Antibody Fv designs against a Paenibacillus Rieske protein

The target is a Rieske (2Fe-2S) protein from Paenibacillus, possibly a single domain of it: MKRYLVAKSSDLPEGGRKLADVNGVQIGLFRLGEDYYAWRNMCPHMAAPACRGEVCGTRLPSMVYEYDYGMEGQVLRCPWHGWEFDLRTGRHLVDANVKLIGYKVETEQDQIYVWAP

The starting binder is an antibody Fv: VH: QVQLVQSGAEVKKPGASVKVSCRASGYTGRYSVYSWVRQAPGQGLEWMGWIFPSTDYSDYSQKLQGRVTMTTDTSTNTVYMELRTLQSDDTAVYYCARESAPPPPSPEEESEEVWGQGTTVTVSS VL: DVVMTQSPLSLPVTLGQPASISCRSSQSLDDKDFPTILNWFQQGPGQSPRRLIYKVSNRDSGVPDRFSGSGSGTDFTLKISRVEAEDVGVYYCMQMWGGKFTFGGGTKVEIK

The site centres on two target loops, Asn41 to Pro49 and Pro79 to His81, flanked by Arg40, Arg52, Gly53 and Arg77. Numbering is sequential along each chain, and binder residues are labelled VH or VL. All structures and binding outcomes here are computed, not measured. Each design is compared with the parent sequence, meaning the best one so far.

Design 1. Phenylalanine goes in place of VL Gly99, a CDR-L3 residue with no steady target contact. The predicted outcome for binding is an improvement. The ring packs on the target's Asn41, Ala48 and Pro49, probably covering a largely nonpolar patch that glycine leaves bare. This becomes the parent sequence.

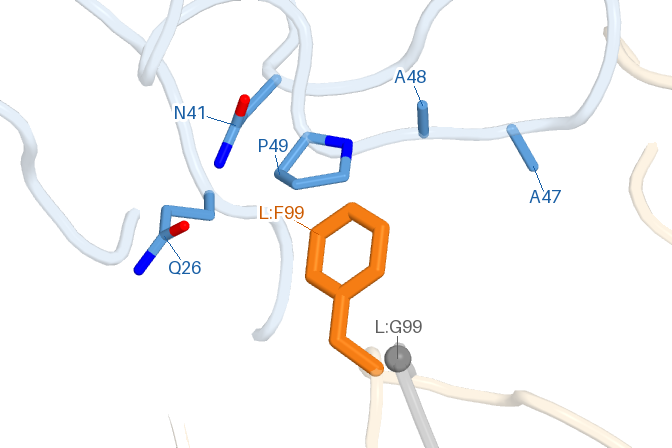
Phenylalanine (orange) in place of VL Gly99 (gray), with target residues in blue, including Asn41, Ala48 and Pro49. These views use one predicted model apiece and draw its polar contacts as dashes; a bond that most other predictions lack is treated as absent in the text.

Design 2. Leucine takes the place of VH Glu99 in CDR-H3, which hydrogen-bonds to the target's Trp80 and His81 and packs on Trp80. The computed result is a large loss relative to the parent sequence. Leucine only grazes Trp80 and has no polar atoms to offer either ring, which likely explains the drop. Glutamate stays.

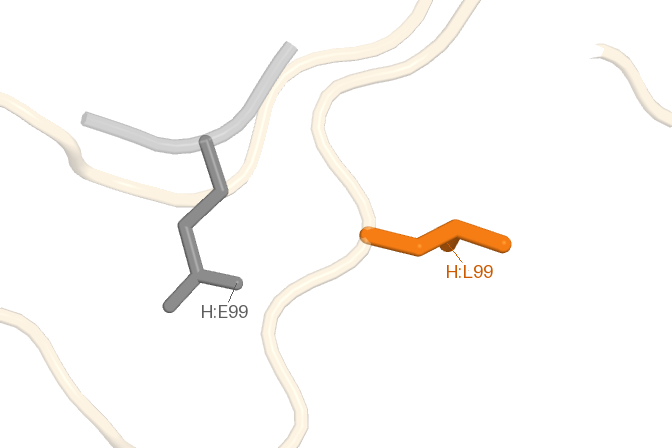
Leucine in place of VH Glu99, with the old binder laid onto the new pose and no target residue near enough to draw.

Design 3. Asparagine replaces VH Thr55, which rests on target Gly53 from CDR-H2, and isoleucine replaces VL Met96, which rests on Ala47 from CDR-L3. Edited this way, the binder is expected to bind less strongly. Asn55 hydrogen-bonds to the Arg52 backbone and VH Tyr57 also bonds to Arg52, but Ile96 merely brushes Met46. The new bonds may not repay the lost packing, and neither substitution is kept.

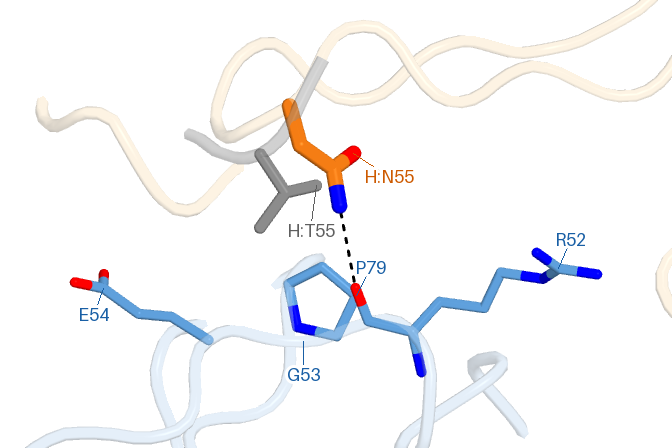
Asparagine in place of VH Thr55, near target Arg52, Gly53 and Pro79.

Design 4. The same two residues, facing Gly53 and Ala47, change again: tyrosine in place of VH Thr55 and leucine in place of VL Met96. The variant is predicted to bind far less strongly. Its placement on the target is too uncertain for contacts to explain the result, and the parent sequence stands.

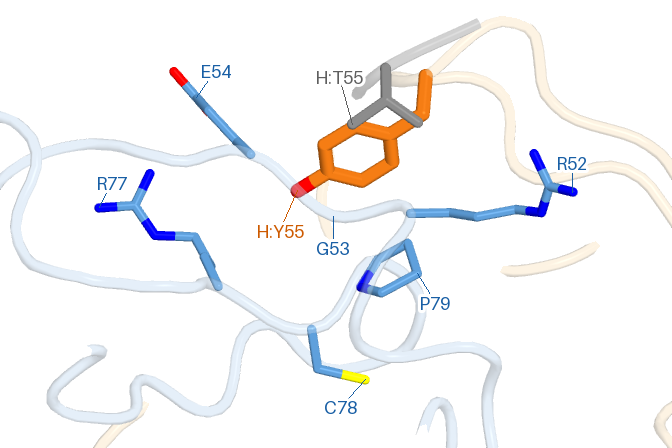
Tyrosine in place of VH Thr55, near target Arg52, Gly53 and Pro79.

Design 5. Asparagine replaces VL Asp31, the CDR-L1 salt-bridge partner of target Arg40, and leucine replaces VL Phe99, which covers Asn41, Ala48 and Pro49. In modelled binding, the variant underperforms the parent sequence. Asn31 has no steady contact, although VL Asp33 takes over the salt bridge, and Leu99 reaches only Pro49. Either change could be responsible, and both are dropped.

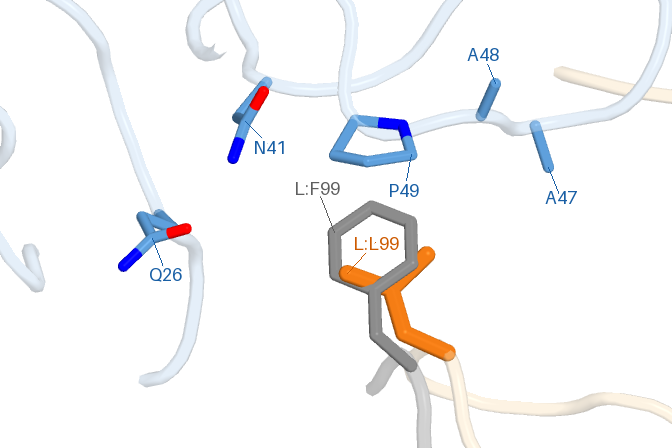
Leucine in place of VL Phe99, beside target Asn41, Ala48 and Pro49.

Design 6. Glycine goes in place of VH Val33, which packs on target Trp80 from CDR-H1, and aspartate in place of VH Glu109, which grazes His45 and Trp83 from CDR-H3. The predicted outcome is an improvement. Gly33 has little contact with Trp80, while Asp109 packs on His45 and hydrogen-bonds to it, and VH Pro105 meets Val94. The shorter acid may suit the histidine better, though the credit cannot be divided. Both substitutions are carried forward.

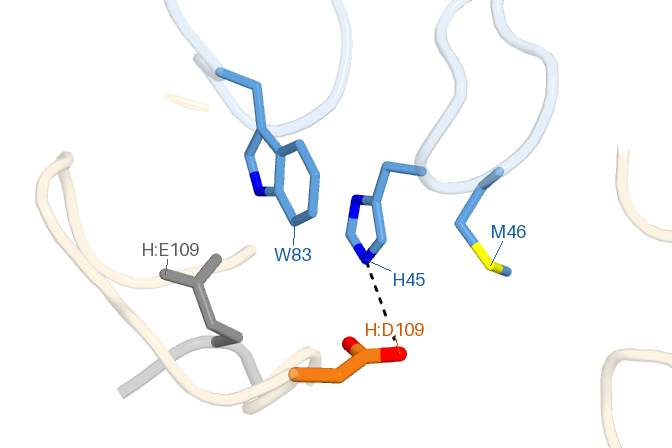
Aspartate in place of VH Glu109, near target His45, Met46 and Trp83.

Design 7. Valine replaces VH Phe52, a CDR-H2 ring against target Pro49, Pro79 and Trp80. Tryptophan replaces VL Phe34, which touches Arg40, Met42, Cys43, Pro44 and Ile101 from CDR-L1. The computed result is a large loss. Val52 no longer reaches Pro49, and Trp34 touches only Met42 and Ala47. VH Ser32 also loses its backbone hydrogen bond to Trp80, and VH Trp50 leaves Pro49, suggesting a wider disturbance of the fit. The pair is discarded.

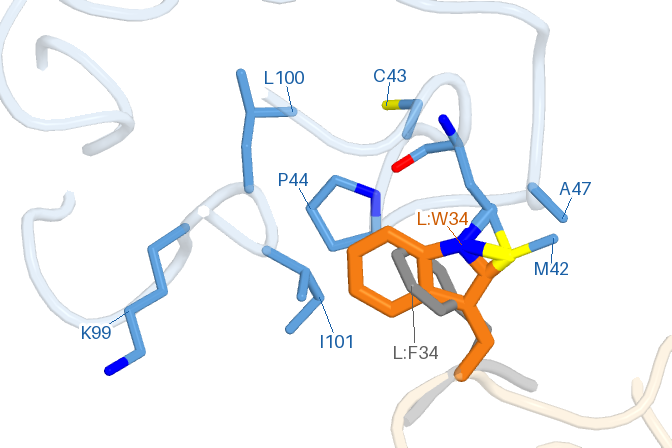
Tryptophan in place of VL Phe34, near target Met42, Pro44, Ala47 and Ile101.

Design 8. The only substitution is asparagine in place of VH Gly33, which lies just within reach of target Trp80. With it, the binder is expected to bind less strongly. Asn33 packs on Trp80 and VH Glu99 regains a hydrogen bond to that ring, so the contacts do not explain the decline. Burying a polar amide may carry a cost. Glycine stays.

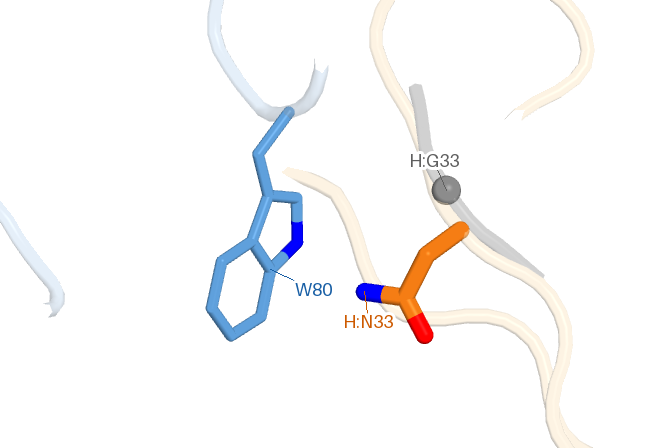
Asparagine in place of VH Gly33, beside target Trp80.

Design 9. Histidine replaces VH Arg30, whose positive charge in CDR-H1 sits near target Arg77, and isoleucine replaces VH Phe52, the ring on Pro49, Pro79 and Trp80. The variant is predicted to bind far less strongly. His30 makes no steady contact, and Ile52 retains only Pro79. Together with design 7, this suggests that a branched aliphatic side chain cannot cover what the ring does, though neither design isolates it. The parent sequence is unchanged.

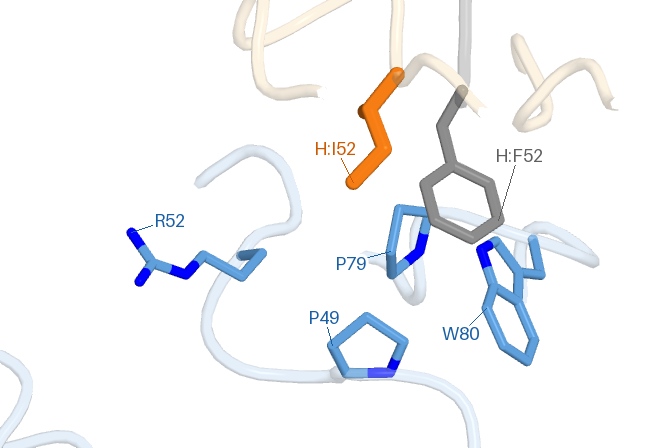
Isoleucine in place of VH Phe52, near target Pro49, Pro79 and Trp80.

Design 10. Threonine goes in place of VH Pro104, which packs on target Gly82 from CDR-H3, and isoleucine in place of VL Phe99, on Asn41, Ala48 and Pro49. Modelled binding falls far below that of the parent sequence. Ile99 keeps only Pro49, Thr104 meets Val94, and VH Asp109 loses its bond to His45. Removing the rigid proline may rearrange CDR-H3 and add to the cost of losing the ring. Neither change is kept.

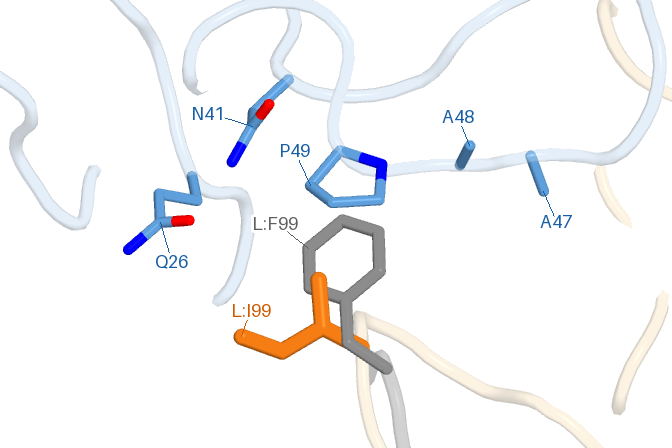
Isoleucine in place of VL Phe99, near target Asn41, Ala48 and Pro49.

Design 11. Valine replaces VH Thr55, on target Gly53, and glycine replaces VL Phe34, on Arg40, Met42, Cys43, Pro44 and Ile101. The predicted outcome is an improvement. Valine, similar in shape to threonine, still packs on Gly53. Gly34 hardly touches Met42, but neighbouring VL Pro35 now packs on Met42 and Pro44, perhaps because the smaller, more flexible residue lets the loop settle closer. The two enter the parent sequence together, their separate effects unknown.

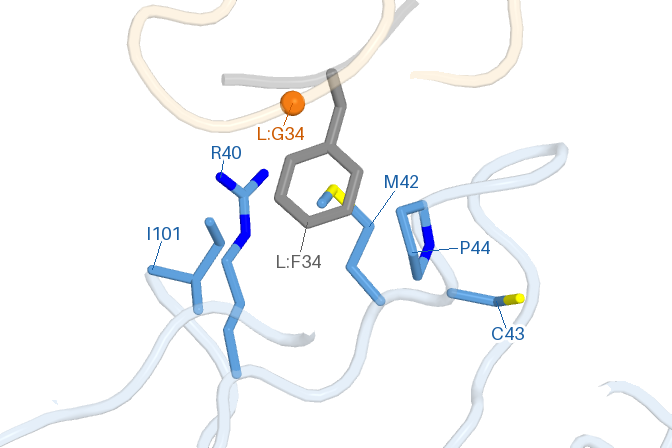
Glycine in place of VL Phe34, near target Arg40, Met42, Pro44 and Ile101.

Design 12. Leucine replaces VH Ser54, now only brushing target Pro79 from CDR-H2, and isoleucine replaces VL Phe99, which spans Asn41, Ala48 and Pro49. The computed result is a loss relative to the parent sequence. Leu54 grazes Glu54 of the target, with which VH Arg30 gains a salt bridge. Ile99 again reaches only Pro49, a plausible cause of the decline. Both are set aside.

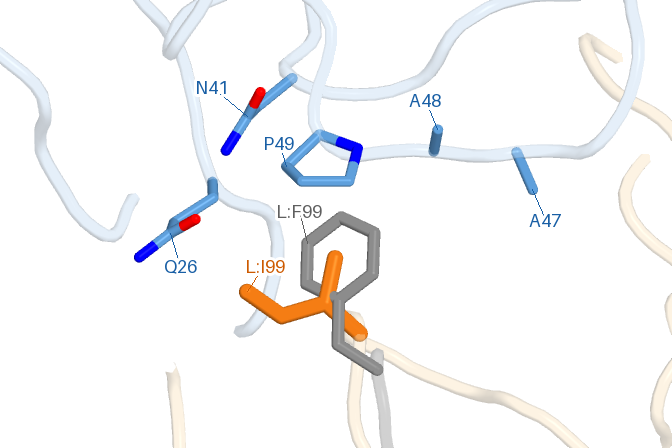
Isoleucine in place of VL Phe99, with target Asn41, Ala48 and Pro49 alongside.

Design 13. Threonine goes in place of VH Asp109, which bonds to target His45, and methionine in place of VL Phe99, on Asn41, Ala48 and Pro49. So edited, the binder is expected to bind about as strongly. Thr109 has no steady contact, so the His45 bond seems dispensable here. Met99 packs on Met42, Ala48 and Pro49, and its long, flexible chain may stand in for the ring better than leucine or isoleucine does. The parent sequence is retained.

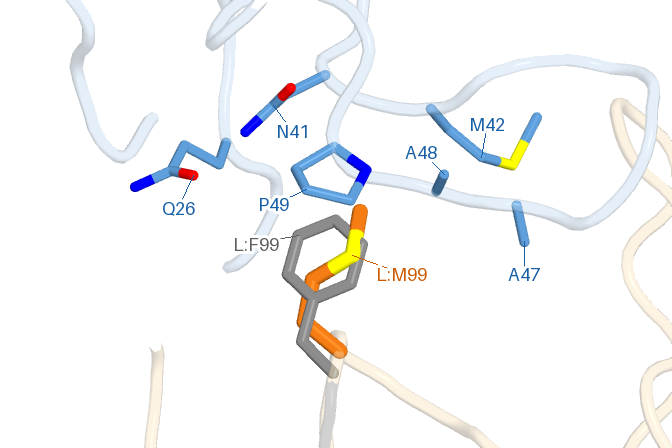
Methionine in place of VL Phe99, near target Met42, Ala48 and Pro49.

Design 14. Tyrosine replaces VH Glu99, which packs on target Trp80 and His81 and bonds to the latter. Leucine replaces VL Lys55 in CDR-L2, which bonds to the His45 backbone and packs on Met46. The variant is predicted to bind less strongly. Tyr99 still packs on His81 and Leu55 on Met46, but both hydrogen bonds are gone, suggesting that packing alone is insufficient. Neither is carried forward.

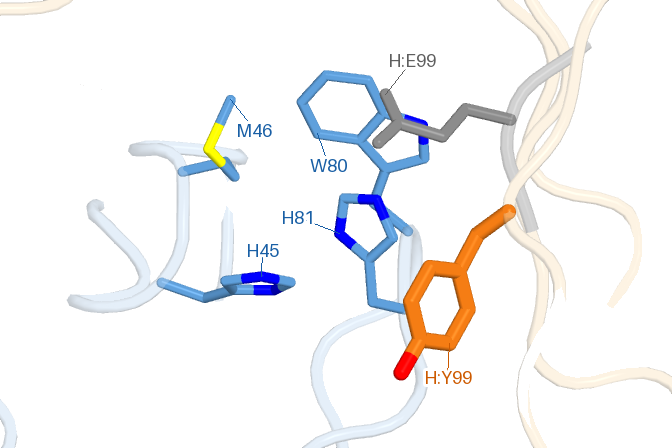
Tyrosine in place of VH Glu99, near target His45, Trp80 and His81.

Design 15. Lysine replaces both VH Ser54, in slight contact with target Pro79, and VH Pro104, which lies on Gly82 and Glu84. Modelled binding roughly parallels that of the parent sequence. Lys54 packs on the target's Glu54, while Lys104 hydrogen-bonds to Thr58 and the Arg59 backbone. These probably exposed contacts may only offset the proline's lost packing, and the parent sequence stays.

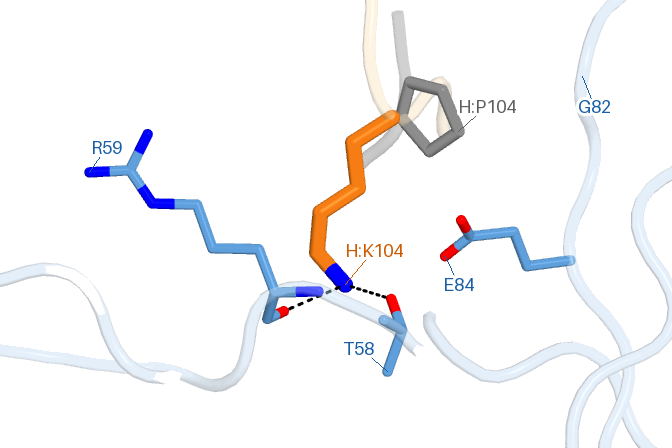
Lysine in place of VH Pro104, near target Thr58, Arg59, Gly82 and Glu84.

The best overall is design 11, with VH Gly33, Val55 and Asp109 and VL Gly34 and Phe99. It is predicted to bind far better than the starting Fv, with moderate confidence in the modelled interface.

Its sequence is: VH: QVQLVQSGAEVKKPGASVKVSCRASGYTGRYSGYSWVRQAPGQGLEWMGWIFPSVDYSDYSQKLQGRVTMTTDTSTNTVYMELRTLQSDDTAVYYCARESAPPPPSPEDESEEVWGQGTTVTVSS VL: DVVMTQSPLSLPVTLGQPASISCRSSQSLDDKDGPTILNWFQQGPGQSPRRLIYKVSNRDSGVPDRFSGSGSGTDFTLKISRVEAEDVGVYYCMQMWGFKFTFGGGTKVEIK

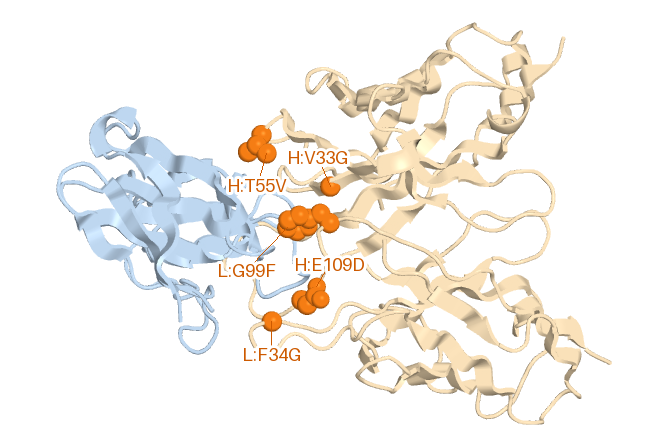
The final complex, with the target pale blue, the binder pale orange and side chains that differ from the start as orange spheres.

For this target, the predictions favor aromatic cover over Pro49, Pro79 and Trp80, supplied by VH Trp50 and Phe52, and a hydrogen-bonding glutamate at VH 99 beside Trp80 and His81. They also favor phenylalanine at VL 99 over Asn41, Ala48 and Pro49, with methionine a possible alternative. Around this core, VH Tyr31 bonds to Arg77, VL Asp31 pairs with Arg40, VL Lys55 bonds to the His45 backbone and VL Met96 covers Ala47.

More tentatively, because they arrive in pairs, the predictions favor glycine at VH 33 and VL 34, valine at VH 55 and aspartate at VH 109. The clearest things to avoid are leucine at VH 99 and asparagine at VH 33. Branched aliphatic side chains at VH 52, VL 96 or VL 99 also accompany weaker predicted binding every time they appear, though always alongside another substitution.